# A nanobody against a Mesorhizobium MarR family regulator

An arginine on a β-strand, followed directly by a glutamate, marked this site on a DNA-binding MarR family transcriptional regulator from Mesorhizobium. The binder was a nanobody, numbered sequentially along its chain. All structures were computed, and every outcome came from predictions about the interface rather than from measured affinity.

Target, possibly a single domain: MQLEDIPDATIRRMIDYTAASTSLLRIGRHDFRIPFIVVDEWARKGHCVLSTNRLARDFKSTRRTMCAAIRRLLEAGVIREIDRTSDGRPIFEPCLEIGDEWRAAKEARVNAH

Starting nanobody: QVQLQESGGGLVQAGGSLRLSCAVSGSLSDAVNTDWYRQAPGKQRELVASLGRRGRTIYADSVKGRFTITRDNAKNTVYLQMNSLKPEDTAVYYCHANFPGNDGDRFGSAYWGQGTQVTVSS

A model of the two together, with the target as the first chain:
């Protein structure tokens, strides 16, 4: 599925999710980019399987550092594991609700921090 | 290995209340998050409520103000209090939790309960 095939409402949720992710994380560079990868793949396939080897190569980092970044995202409630592939790799989805809450708070003009 | 077991589902009239329980066989205090999902016939599974280790709660817009997720670490149980129930809330409700991975697991582990049916009659 190409980007232009994604419904506008879904694109809006992806934007809000990405913005909320930056607000929730005390971000190292790698933590920030991974949520975008997850939501983009989810929007195209309905889920995301991350390759820590590929992430390490693309971010010029180590597999161990990528695993730690993913663990931090899980603990921060930015992504969640929903299933595993038949060969045991975890399947993720973005916690889109954090973006919905971020948007609602912004529109309610709750005293921003 | 952790097991989750839901209870408390059933048939209830619109406007009524139910409290779902999710018993966790491991130490619930180790969970990164605990969540309730639901799936109505012919629909995709959706997140209803999420509760993080540090107490952060997130609710689907359709249930906000009516449902409350809580947990009791001493009893290893997660609850979903459902008030002002509507026929649209009819679904199978699933408990879900992520536990942090250790050296034998690359990240974390996801666990699901078997589901409990909630039916709200009009």
């Amino acid at each position: 599925m190409q980007l232009e095939d994604i419904p506008d409402a879904t694109i809006r949720r992806m934007i809000d999710y990405t913005a909320a992710s930056t607000s929730l994380l005390r971000i190292g560079r790698h933590d920030f980019r991974i949520p975008f990868i997850v939501v983009d793949e989810w929007a195209r396939k309905g889920h995301c399987v991350l390759s820590t080897n590929r992430l390490a190569r693309d971010f010029k980092s180590t597999r161990r550092t990528m695993c730690a970044a993913i663990r931090r995202l899980l603990e921060a409630g930015v992504i969640r594991e929903i299933d595993r592939t038949s060969d045991g790799r975890p399947i993720f989805e973005p916690c889109l609700e954090i973006g919905d809450e971020w948007r609602a708070a912004k529109e309610a003009r709750v005293n921003a921090h | 290995q952790v097991q989750l077991q839901e209870s408390g589902g059933g048939l209830v009239q619109a406007g009524g209340s139910l409290r779902l329980s999710c018993a966790v066989s491991g130490s619930l205090s180790d969970a990164v998050n605990t969540d309730w999902y639901r799936q109505a016939p012919g629909k995709q599974r959706e997140l209803v409520a999420s509760l993080g280790r540090r107490g952060r709660t997130i609710y689907a817009d359709s249930v906000k103000g009516r449902f409350t997720i809580t947990r009791d670490n001493a009893k290893n149980t997660v609850y979903l209090q459902m008030n002002s129930l509507k026929p649209e809330d009819t679904a199978v409700y699933y408990c879900h939790a992520n536990f942090p991975g250790n050296d034998g697991d690359r990240f974390g582990s996801a666990y699901w309960g078997q589901g409990t049916q909630v039916t709200v009659s009009s």

Each substitution was made in the parent sequence, the best design up to that point, and compared with it.

## Round 1

Glycine went in place of Ala110, a CDR3 residue resting against the target's strand residues Glu81 and Ile82. The binder ended up with far worse predicted binding. No reliable pose emerged, suggesting that the methyl group, or alanine's stiffer backbone, helped seat the loop.

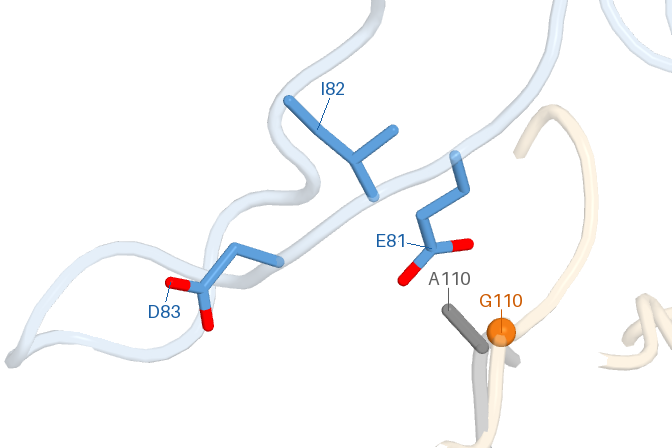
Glycine in place of Ala110, overlaid on the parent's pose near target Glu81, Ile82 and Asp83, with the old side chain gray, the new orange and target residues blue. Only one of the repeated predictions is pictured each time, with dashes for its possible hydrogen bonds; the text follows the consensus of the predictions, so the two can differ.

## Round 2

Aspartate was put in place of CDR3's Ser109, which grazed target Glu81 and Arg84. Predicted binding strength shrank. The carboxylate formed a salt bridge with Arg84 but also lay near Glu81, where repulsion probably outweighed the gain.

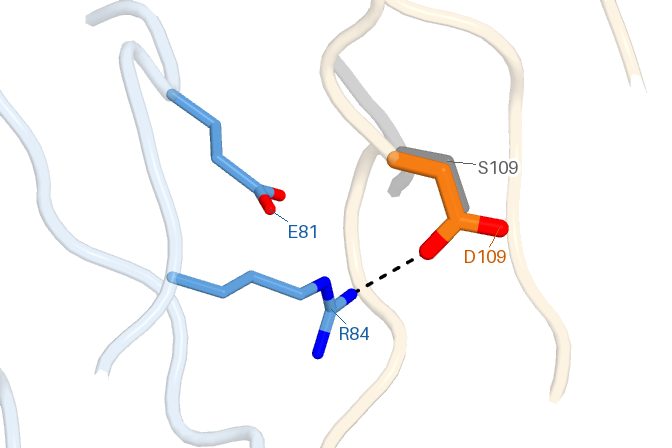
Aspartate in place of Ser109, with target Glu81 and Arg84.

## Round 3

Serine was tried in place of Arg56 in CDR2, which lay against target Leu24 and formed a salt bridge with target Glu101. The prediction placed this variant below the parent sequence. Serine held no lasting contact, presumably for lack of reach, and the binder's Ala110 also came away from Ile82.

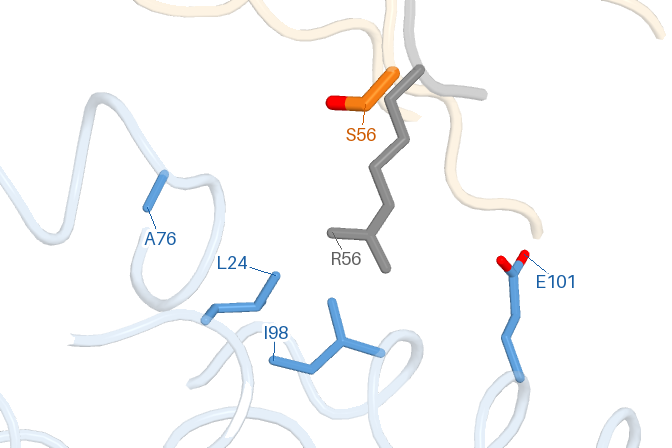
Serine in place of Arg56, with target Leu24, Ile98 and Glu101.

## Round 4

Alanine went in place of Ile58, a CDR2 residue pressed against the target's helical Glu97 and Glu101. The binder ended up binding better in the model, and the substitution was carried forward. Alanine kept both contacts, so a smaller hydrophobic group may simply have fitted more comfortably beside these carboxylates.

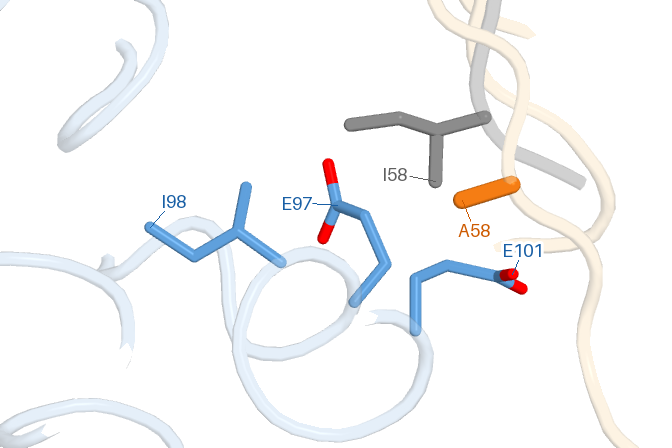
Alanine in place of Ile58, with target Glu97, Ile98 and Glu101.

## Round 5

Threonine was put in place of Asn33 in CDR1, which only brushed target Arg80. For this variant, computed binding strength fell. Threonine made no consistent contact and may have been too short, although so faint a lost contact explained little.

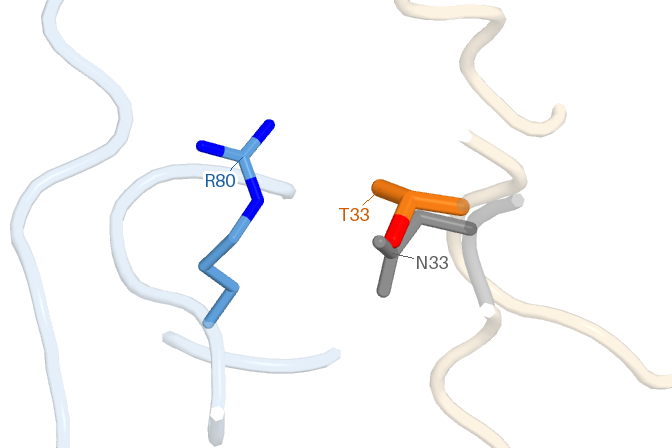
Threonine in place of Asn33, with target Arg80.

## Round 6

Lysine was tried in place of Ala110, the CDR3 residue against target Glu81 and Ile82. The prediction put it far below the parent sequence. No trustworthy pose was found, despite the nearby acid. Together with the glycine result, this suggested a snug space suited to a methyl group.

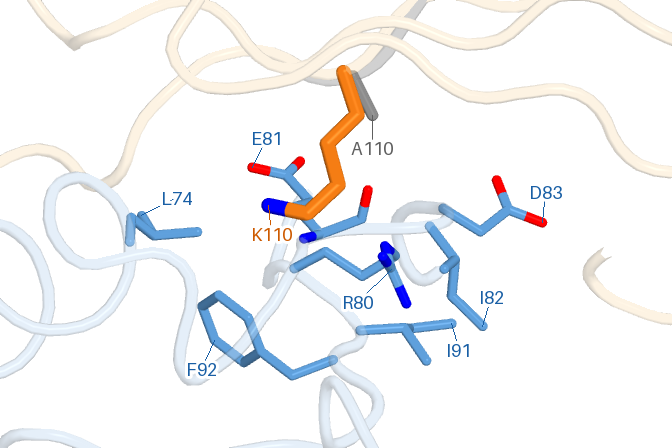
Lysine in place of Ala110, overlaid on the parent's pose near target Glu81, Ile82 and Phe92.

## Round 7

Isoleucine went in place of Asn33, CDR1's faint contact with target Arg80. The binder ended up with better predicted binding, and this became the parent sequence. Isoleucine lightly touched Arg80, Cys95 and Glu97, while the binder's Asp35 now lay near the like-charged Glu97. Longer and more hydrophobic than threonine, it perhaps filled a gap, though these contacts did not clearly account for the gain.

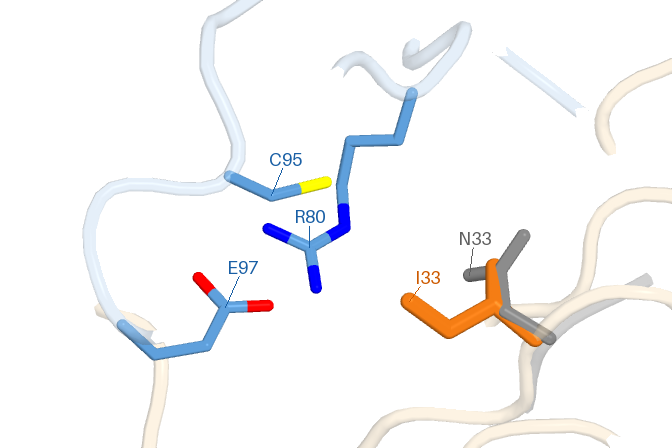
Isoleucine in place of Asn33, with target Arg80, Cys95 and Glu97.

## Round 8

Histidine was put in place of CDR3's Asn98, which leaned on target Glu81 and hydrogen-bonded to its backbone. Modelled binding strength shrank sharply. The ring touched Leu74 and Glu81 but made no such bond.

Elsewhere in CDR3, Arg106 met target Cys67, Phe107 traded target Thr52 and Phe92 for Leu74, and Asp105 lost its salt bridge with target Arg63. The extra bulk seemed to have displaced the loop.

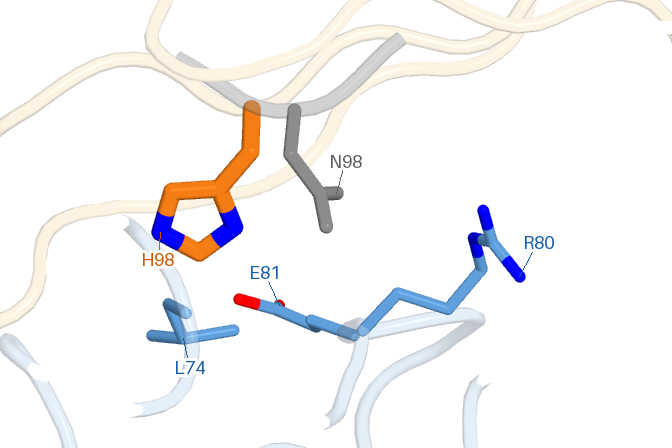
Histidine in place of Asn98, with target Leu74, Arg80 and Glu81.

## Round 9

Tyrosine was tried in place of Gly52, a CDR2 residue with no regular target contact. The prediction ranked it below the parent sequence. Tyrosine lay against target Gly77 and Glu97 and hydrogen-bonded to the latter, but the binder's Arg53 lost a salt bridge with Glu75, and its Phe107 left Phe92. Making room for the ring probably cost more than it returned.

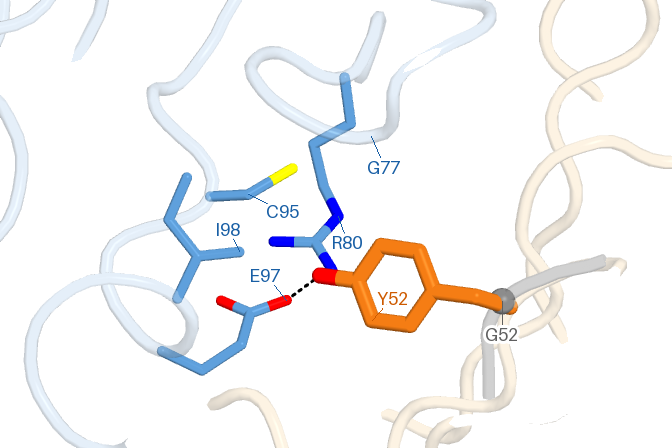
Tyrosine in place of Gly52, with target Gly77, Cys95 and Glu97.

## Round 10

Arginine went in place of Asn98, CDR3's hydrogen-bonding partner for the backbone of target Glu81. Predicted binding ended up much worse, and the model settled on no dependable pose. As with histidine, a larger side chain apparently could not stand in for the compact amide.

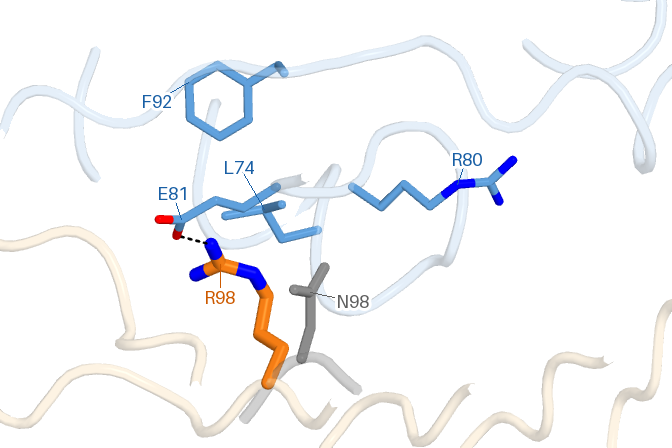
Arginine in place of Asn98, with target Leu74, Glu81 and Phe92.

## Round 11

Glutamate was put in place of the binder's Gly101, which skimmed target Arg71 from CDR3. Predicted binding strength persisted at about the same level, and the parent sequence was kept. The glutamate found no stable partner and may have faced solvent.

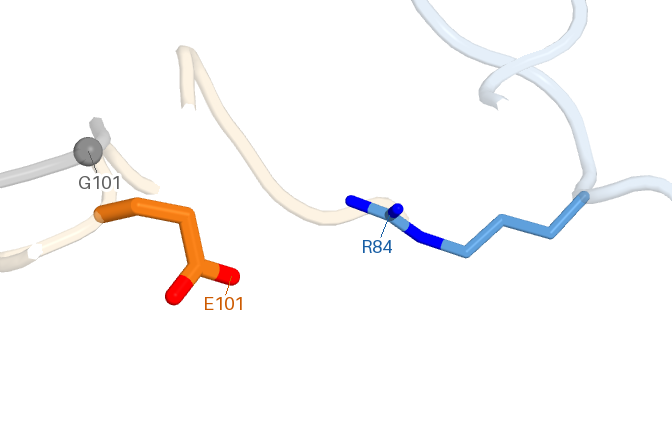
Glutamate in place of the binder's Gly101, with target Arg84.

## Round 12

Arginine was tried in place of CDR2's Ser50, which hydrogen-bonded to target Arg80. The prediction placed it below the parent sequence. The arginine lay against target Glu97, formed a salt bridge with it and hydrogen-bonded to the backbone of Gly77, while framework Tyr37 gained a hydrogen bond to Arg80.

However, the new positive charge sat near Arg80, and framework Lys64 lost its salt bridge with target Glu101. Those costs likely dominated.

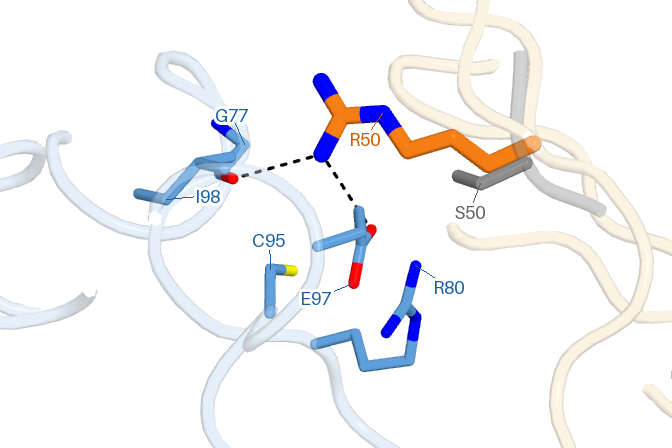
Arginine in place of Ser50, with target Gly77, Arg80 and Glu97.

## Round 13

Glutamine went in place of Asp105, the CDR3 residue in a salt bridge with the target's helical Arg63. The binder ended up far worse in predicted binding, with no convincing pose. A longer, neutral side chain could not form that ion pair, which may have steadied the loop.

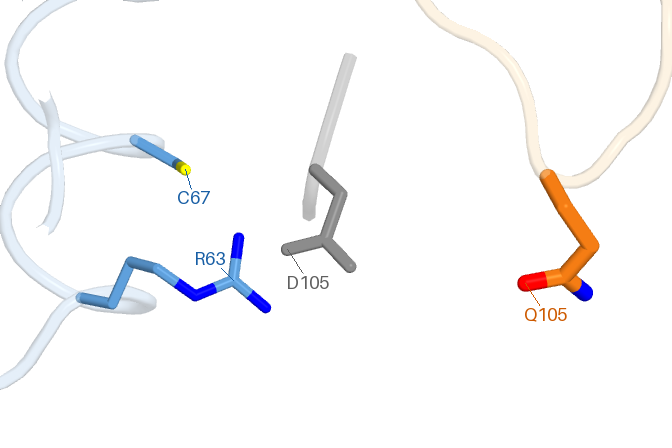
Glutamine in place of Asp105, overlaid on the parent's pose near target Arg63 and Cys67.

## Round 14

Serine was put in place of Asp35 in CDR1, which formed a salt bridge with target Arg80 while lying near the acidic Glu97. Computed binding strength dropped steeply, and the pose became uncertain. Pairing with Arg80 apparently mattered more than any relief from repulsion.

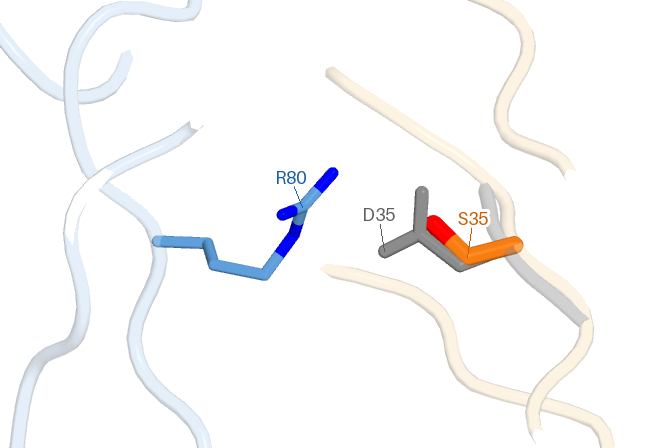
Serine in place of Asp35, overlaid on the parent's pose near target Arg80.

## Round 15

Asparagine was tried in place of CDR3's Gly104, in glancing contact with target Cys67 and Arg71. The prediction placed it level with the parent sequence, which was retained. Asparagine held no contact, and the salt bridge from binder Asp105 to Arg63 disappeared. That this cost so little suggested that the bridge alone did not explain round 13.

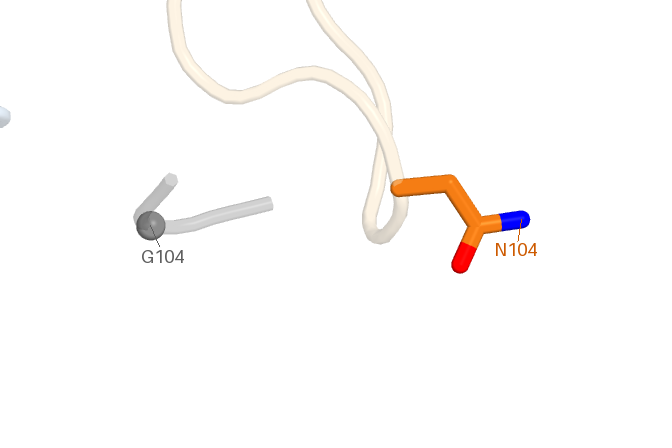
Asparagine in place of Gly104, with the parent overlaid on the new pose and no target residue near enough to draw.

## Round 16

Leucine went in place of Pro100, a CDR3 residue just touching target Glu75. The binder ended up binding better in the model, and the substitution was adopted. Leucine settled against the helical Leu74 and Glu75, and the backbone of binder Gly101 gained a hydrogen bond to target Arg71. Added hydrophobic contact and a backbone freed from proline's ring could both have helped.

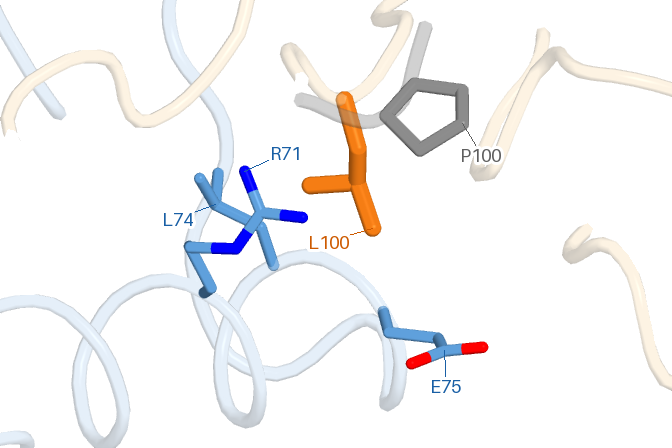
Leucine in place of Pro100, with target Arg71, Leu74 and Glu75.

## Round 17

Histidine was put in place of CDR2's Arg56, which in this parent rested on target Leu24. Predicted binding strength shrank greatly. Histidine left Leu24 and only grazed target Glu101, which binder Ala58 no longer touched, while framework Tyr37 gained a hydrogen bond to Glu93. Like serine, histidine seemed to lack arginine's reach.

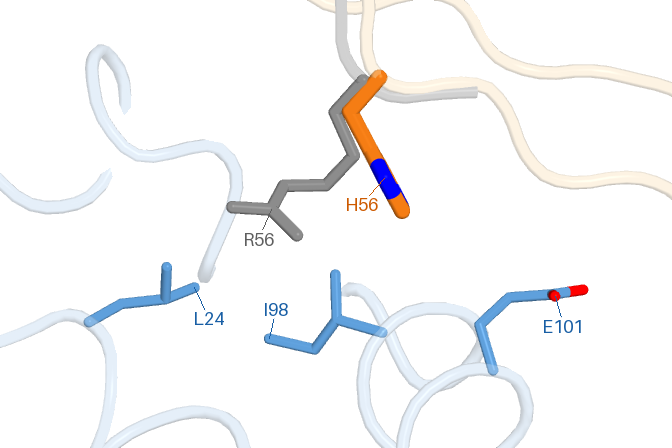
Histidine in place of Arg56, with target Leu24, Ile98 and Glu101.

## What the target wanted

The best design came from round 16 and carried isoleucine in place of Asn33, alanine in place of Ile58 and leucine in place of Pro100. It was predicted to bind far better than the starting nanobody, with a confidently modelled interface.

Final sequence: QVQLQESGGGLVQAGGSLRLSCAVSGSLSDAVITDWYRQAPGKQRELVASLGRRGRTAYADSVKGRFTITRDNAKNTVYLQMNSLKPEDTAVYYCHANFLGNDGDRFGSAYWGQGTQVTVSS

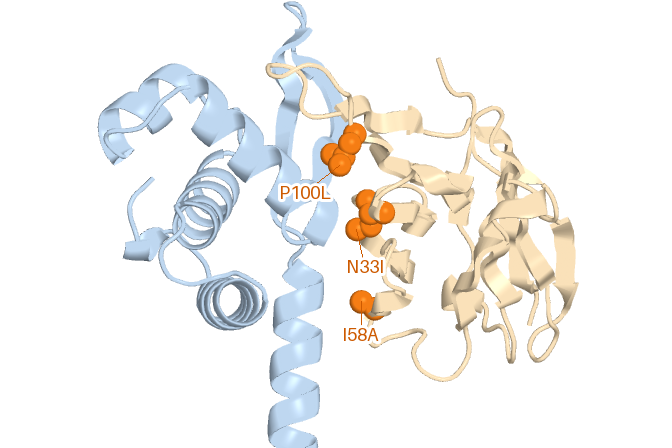
The whole final complex, with the target pale blue, the binder pale orange and side chains that differ from the start as orange spheres.

Along the target's strand, the predictions favored compact, well-matched binder residues: acidic Asp35 and small, polar Ser50 at Arg80, the amide of Asn98 at the Glu81 backbone, and the methyl of Ala110 against Glu81 and Ile82. The binder's His96, Gly108 and Trp112 added hydrogen bonds there, and its Phe107 lay among target Thr52, Cys67, Ile70, Pro90 and Phe92, though none of these four was varied.

On the target's helices, they favored leucine at binder position 100 against Leu74 and Glu75, aspartate at 105 facing Arg63, a long arginine at 56 reaching Leu24, and a small alanine at 58 beside Glu97 and Glu101. Isoleucine was preferred at 33, while 101 and 104 tolerated the polar residues tried.

The predictions disfavored added bulk at binder positions 52, 98 and 110, shorter side chains at 56 and 110, and loss of the acid at 35 or 105. They also disfavored new salt bridges that brought like charges together, as at 50 and 109.